# Designing a minibinder against the antitoxin YezG

The starting design is a 76-residue minibinder that meets the antitoxin YezG with a helix and two strands.

Target sequence: METQINEKIREIAQSVNEAIPVAWDNLYIGINLSSDGGGVYYFFNEEGKNEYIYNLYIPKQYSIPISEFKENERRTFRLAWELREIFQKEEQALWSSCTIKVLGTNLSAEFYYAPWNQSSFGPSALLKYFKYKYLGFEPRDEKELEQFKAMEVFQQEHNGN

Starting binder: GNKTTIYIFKSEDDMYDLLFELIDKYDNDDDDDDDDDDGSYDYVLYLSISPDGIYYIIYVEKYSEEEDEIEIIYLI

On the binder's first helix, Y16, L19, F20 and I23 cover a hydrophobic target patch (L56, Y57, P59, I66, F69), while surrounding acidic residues pair with target K60, K70 and R74. The second strand runs beside target G38 and Y54, and the third faces target P123, S124, K128 and R140.

All structures and effects on binding come from a model's scoring of the interface, not from experiment. Mutations are always in the binder, and each variant is built on and compared with the best design so far.

## 1. L19R, Y46R, E61I

Together, L19R, Y46R and E61I are predicted to weaken binding greatly. Helix residue L19 had rested on target L56, strand residue Y46 on target Y41, P123 and L127, and strand residue E61 had paired with target K128. No reliable pose emerges, but arginines plausibly suit those nonpolar surfaces poorly.

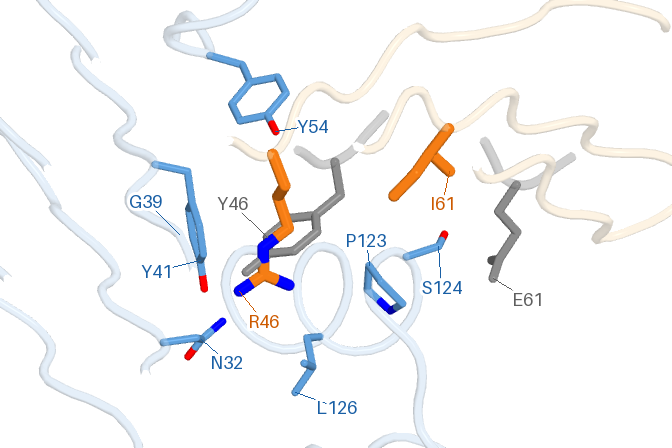
Y46R and E61I near target Y41, P123 and S124, with old side chains gray, new ones orange and target residues blue. Throughout, dashed lines are the polar contacts of just the one model drawn; the text follows the consensus of the predictions, so the two can differ.

## 2. L19S, L45E, D68H

The combination L19S, L45E and D68H is predicted to be very damaging. The model cannot place this binder with confidence. Serine may leave target L56 uncovered, and glutamate brings charge where strand residue L45 made a backbone hydrogen bond to target Y54. Loop residue D68 had only grazed target K143.

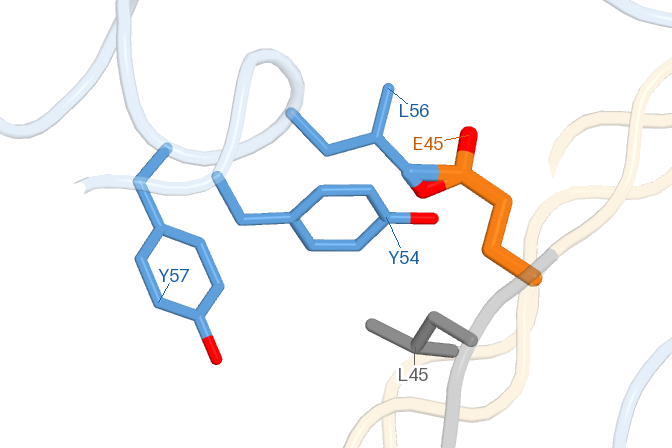
L45E beside target Y54, L56 and Y57.

## 3. E12Q, Y59R, E61I

With E12Q, Y59R and E61I, the design is predicted to bind worse. On the helix, Q12 trades a salt bridge to target R74 for a hydrogen bond. On the third strand, R59 still touches target P123, but I61 cannot pair with target K128. The lost acids may contribute.

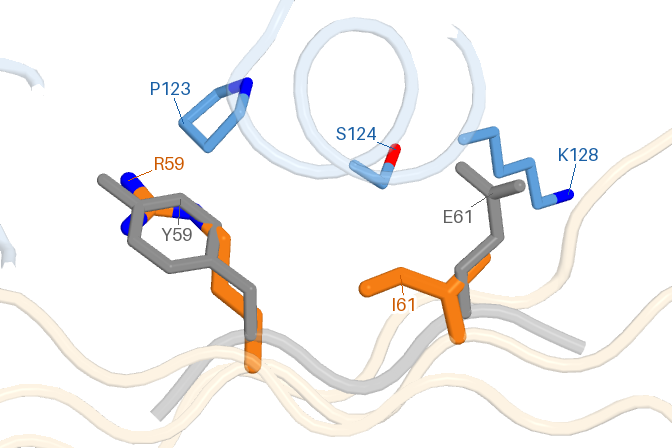
E61I and Y59R with target P123, S124 and K128.

## 4. E61D

E61D alone is predicted to be neutral. The shorter acid still lies against target S124 and pairs with K128, so either length appears to serve.

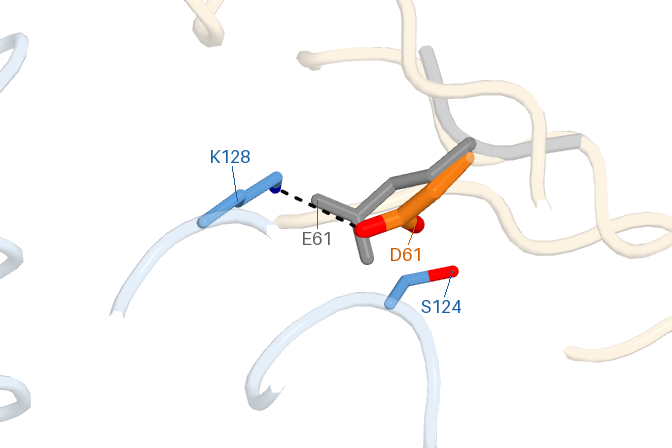
E61D with target S124 and K128.

## 5. L19W, D27Y, L45V

The variant carrying L19W, D27Y and L45V is far inferior by the score. W19 reaches beyond target L56 to P59 and F69, but helix neighbor I23 loses its hold on that leucine, perhaps through crowding. Y27 gives up the helix's salt bridge from that position to target K60, and V45 touches target L56 but loses the backbone bond to Y54.

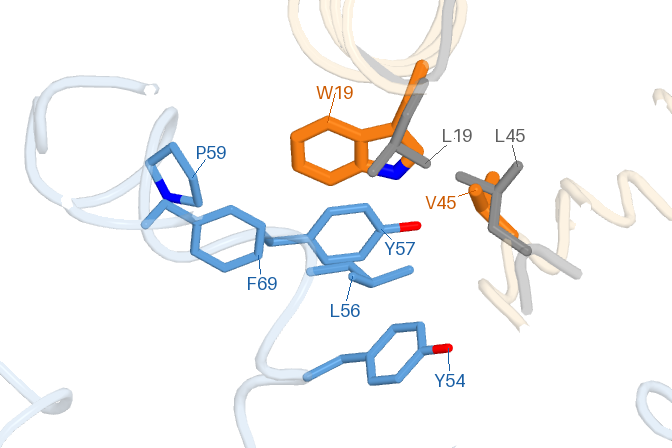
L19W and L45V among target Y54, L56, P59 and F69.

## 6. D13N, L45E, E61N

D13N, L45E and E61N are jointly predicted to be deleterious. Helix residue N13 keeps only a hydrogen bond to target K70, and N61 drops the salt bridge to target K128. E45 loses the bond to target Y54 and lies against L127, an unpromising partner for an acid. Any of these could be responsible.

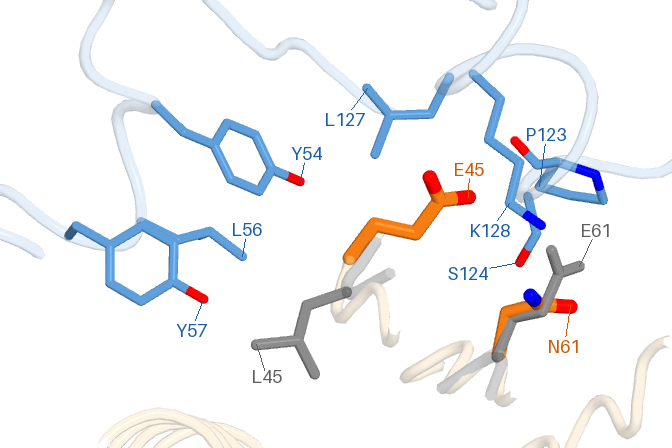
L45E and E61N near target Y54, S124, L127 and K128.

## 7. N2Q, Y46L, Y63D

Introducing N2Q, Y46L and Y63D is predicted to weaken binding. Q2, on the first strand, gains a hydrogen bond to target K128. However, L46 retains only target P123, losing the tyrosine's packing on Y41 and L127 and its hydrogen bond to N32. On the third strand, D63 lets go of target R140. The smaller side chains may cover too little surface.

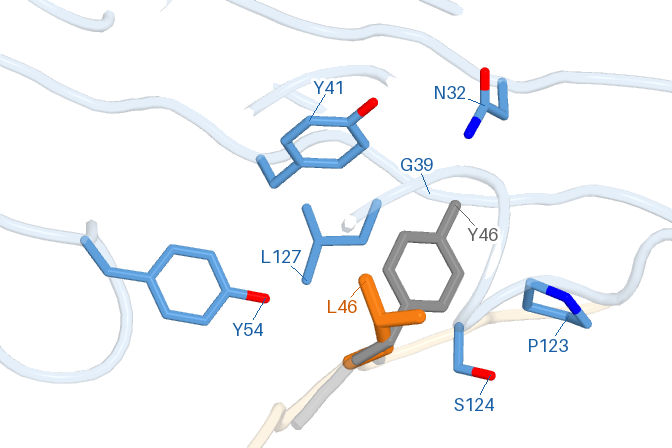
Y46L with target N32, Y41, P123 and L127.

## 8. D68E

D68E is predicted to be tolerated. Both acids merely brush target K143 from their loop, so the extra length finds no evident use.

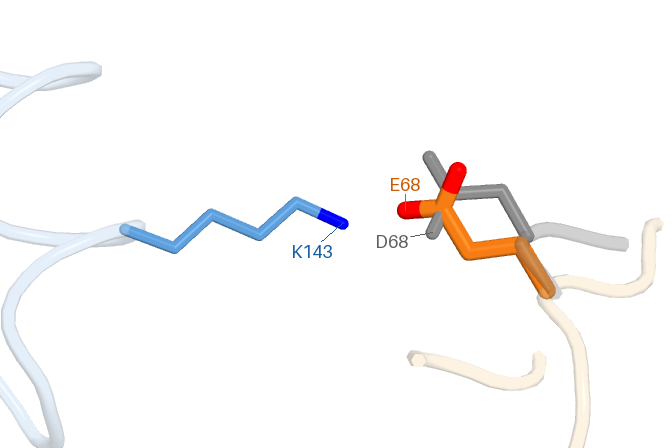
D68E near target K143.

## 9. L45I

L45I leaves predicted binding about the same. Isoleucine preserves the backbone bond to target Y54, and its added contact with L56 brings no clear benefit.

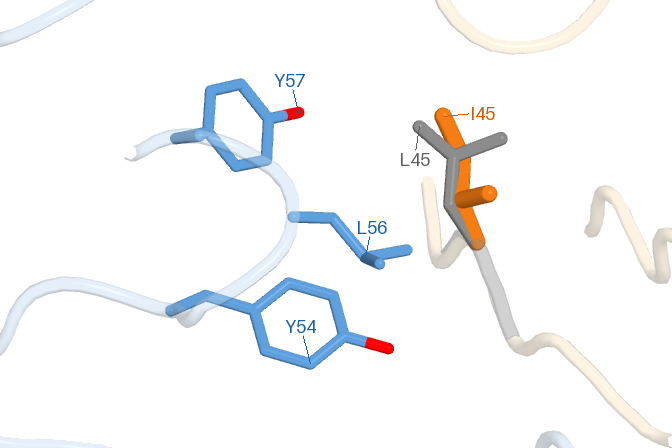
L45I with target Y54, L56 and Y57.

## 10. L19M, F20W, P51Q

As a set, L19M, F20W and P51Q are predicted to be neutral. M19 keeps target L56 and picks up F69, which neighboring W20 exchanges for target K60, so the hydrophobic patch stays covered. In the loop after the second strand, Q51 has the backbone NH that proline lacks and forms a backbone hydrogen bond with target D36.

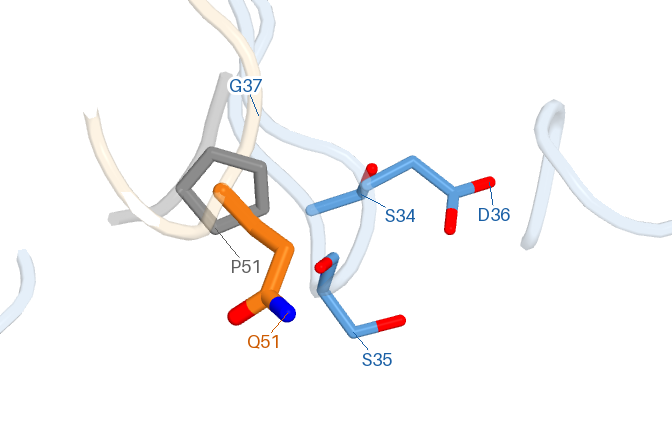
P51Q beside target S35, D36 and G37.

## 11. Y26L, P51A, Y63E

Y26L, P51A and Y63E together are predicted to strengthen binding. Helix position 26 loses a faint contact with target Y57, which binder Y43 now packs against and hydrogen-bonds to. A51 bonds to the backbone of target D36, and E63 adds a salt bridge to target R140, though close to the like-charged D141. No mutation can be credited individually, and all three are carried forward.

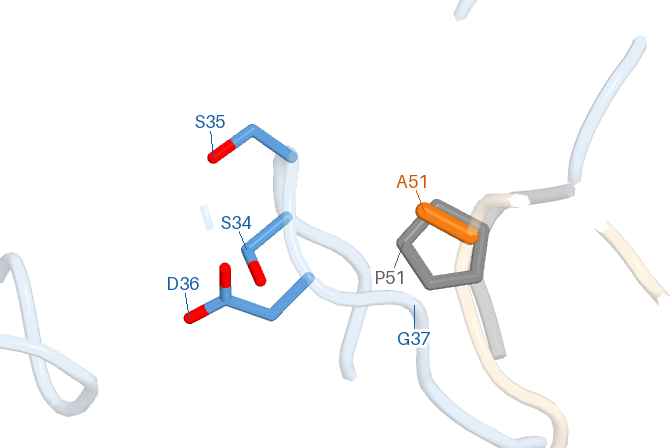
P51A beside target S35, D36 and G37.

## 12. Y16M, Y46W, Y59F

With Y16M, Y46W and Y59F, the design is predicted to bind much worse. No dependable pose remains to inspect. Methionine removes the ring that helix residue Y16 laid on target F69 and K70, tryptophan may be too bulky near target Y41 and P123, and F59 lacks tyrosine's hydroxyl. Staying hydrophobic is apparently not enough.

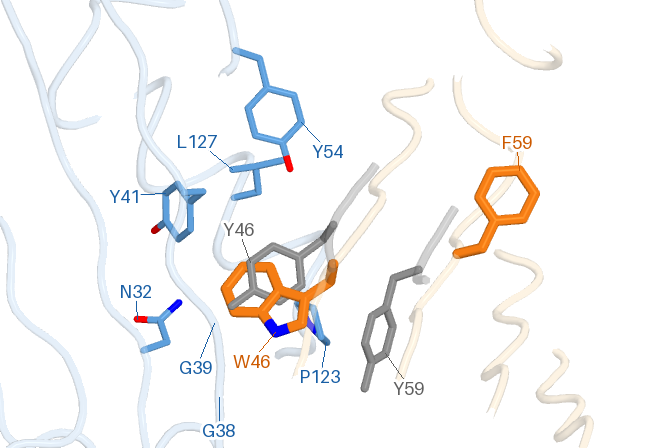
Y46W and Y59F near target N32, Y41, P123 and L127.

## 13. L47T

L47T is predicted to be tolerated. Leucine on the second strand had packed against target L56, whereas threonine only skims G39 and L56, suggesting that this packing contributes little.

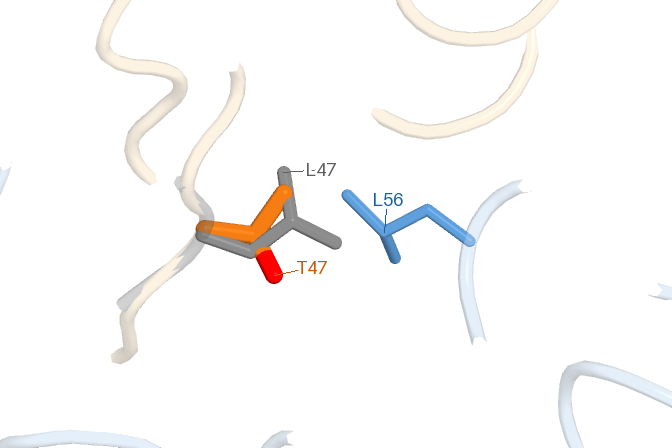
L47T near target L56.

## 14. E63V

For E63V, the predicted effect is neutral. Valine still lies against target R140, but removes both the salt bridge and the like charge near target D141. The two effects may cancel, and the bridge seems dispensable.

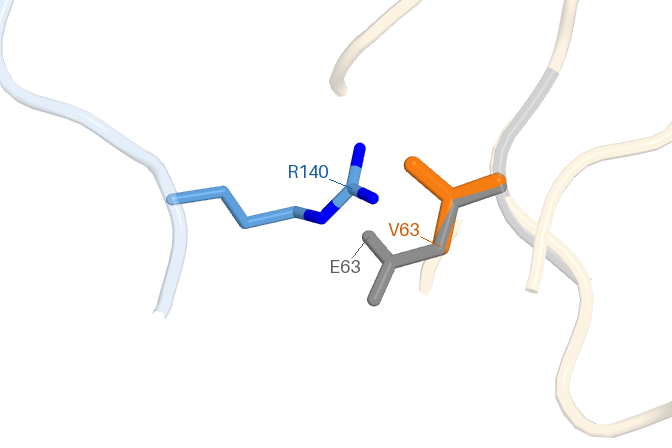
E63V with target R140.

## 15. S48K

S48K scores level with the best design so far. Serine on the second strand had touched target G38, and lysine adds contact with G37 and a salt bridge to D36. The cost of desolvating the charges may offset their attraction.

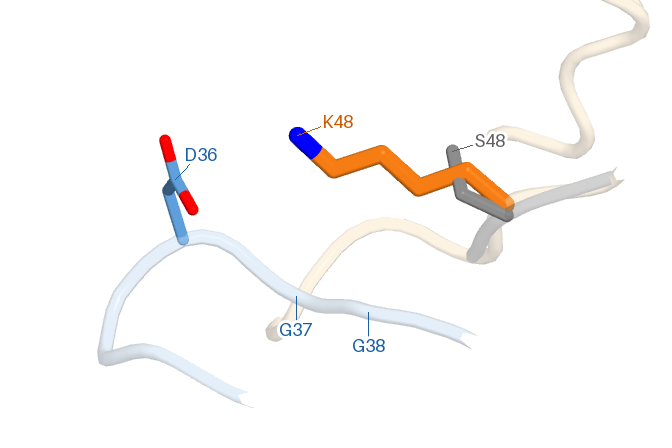
S48K with target D36, G37 and G38.

## 16. N2I, D13E, Y59F

Combining N2I, D13E and Y59F is predicted to be strongly deleterious. I2 cannot make the hydrogen bond that asparagine now forms with target R140, E13 loses the salt bridge to target K70 despite keeping its charge, and F59 slips off target P123. Both variants containing Y59F fare badly, but neither isolates it.

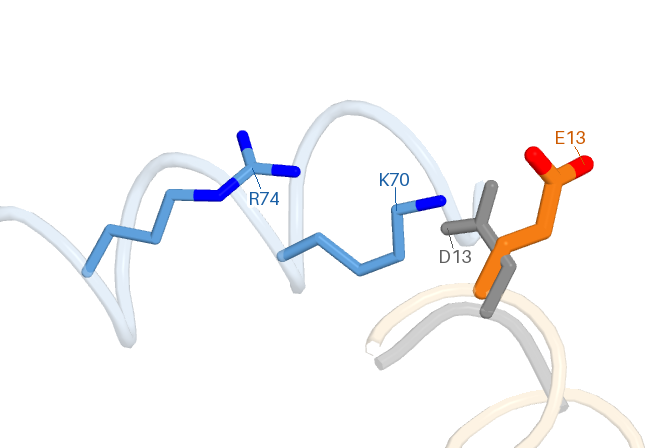
D13E near target K70 and R74.

## 17. L45F

L45F is predicted neither to strengthen nor to weaken binding. The backbone bond to target Y54 survives, so this position appears to accept varied hydrophobic shapes. Binder Y43 loses its contacts with target Y57 at no evident cost.

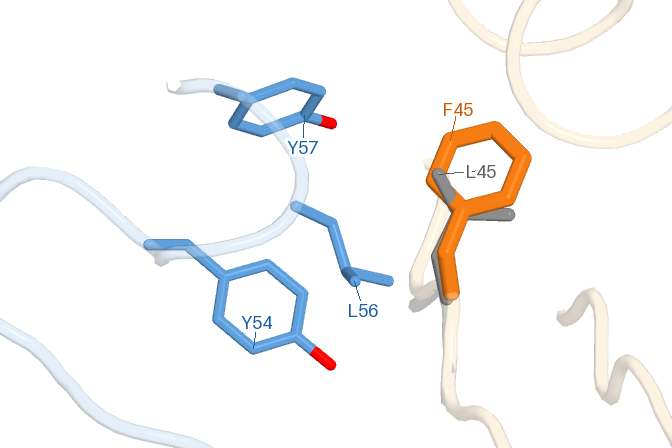
L45F with target Y54, L56 and Y57.

## 18. Y43F

Y43F is predicted to be beneficial. Removing the hydroxyl from this second-strand residue ends its hydrogen bond to target Y57, but the ring stays against that tyrosine, and the backbone now bonds to target Y54.

The pose also shifts. Binder D27 exchanges its salt bridge with target K60 for a hydrogen bond to target Y57, binder D13 gains a bridge to target R74, and binder N2 bonds to target K128. The gain may come from this resettling as a whole. Y43F is carried forward.

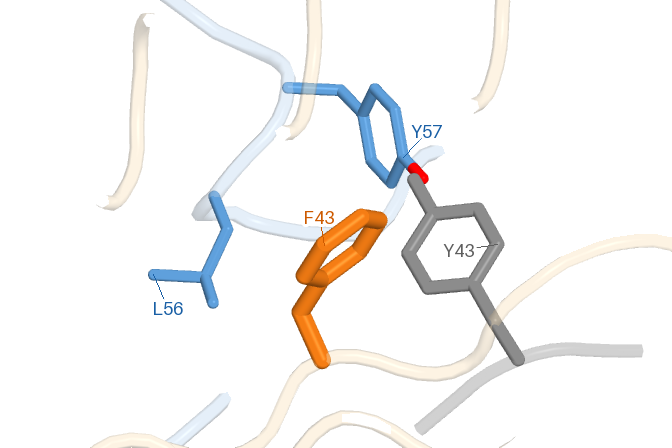
Y43F with target L56 and Y57, the old binder laid onto the new pose.

## 19. D27E

D27E is predicted to be tolerated. The longer acid loses the hydrogen bond to target Y57 and makes only glancing contact with Y57 and K60, while binder F43 also leaves that tyrosine. The contacts do not explain why these losses cost so little.

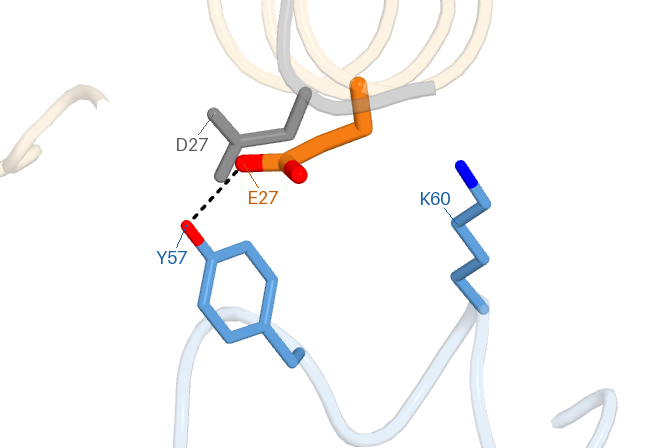
D27E near target Y57 and K60.

## What the predictions favor

The best design overall is variant 18, carrying Y26L, Y43F, P51A and Y63E. It is predicted to bind far better than the start, with a confidently modelled interface.

Final binder: GNKTTIYIFKSEDDMYDLLFELIDKLDNDDDDDDDDDDGSYDFVLYLSISADGIYYIIYVEKESEEEDEIEIIYLI

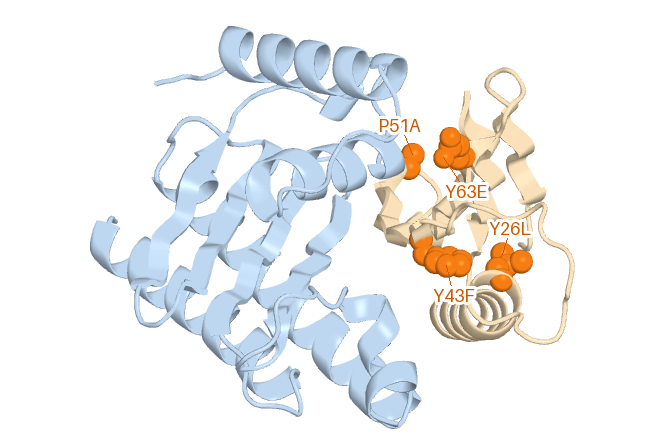
The final complex, with the target pale blue, the binder pale orange and side chains that differ from the start as orange spheres.

The predictions favor hydrophobic helix residues over target L56, Y57, P59, I66 and F69: tyrosine at binder position 16, leucine or methionine at 19, an aromatic at 20 and isoleucine at 23. Binder acids at 12, 13 and 61 complement target R74, K70 and K128, with either acid serving at 61.

The second strand makes backbone bonds to target D36, G38 and Y54. It does better with phenylalanine than tyrosine at 43 and accepts leucine, isoleucine or phenylalanine at 45. Binder Y46 and Y59, both against target P123, are best retained, while positions 27, 47, 48, 63 and 68 each tolerate the single substitution tested.

The changes to avoid are arginine, serine or tryptophan at 19, glutamate or valine at 45, loss of the acids at 12 and 61, and replacement of D13, Y16, Y46 or Y59. These appear only in combinations predicted to weaken binding, so their individual costs remain uncertain.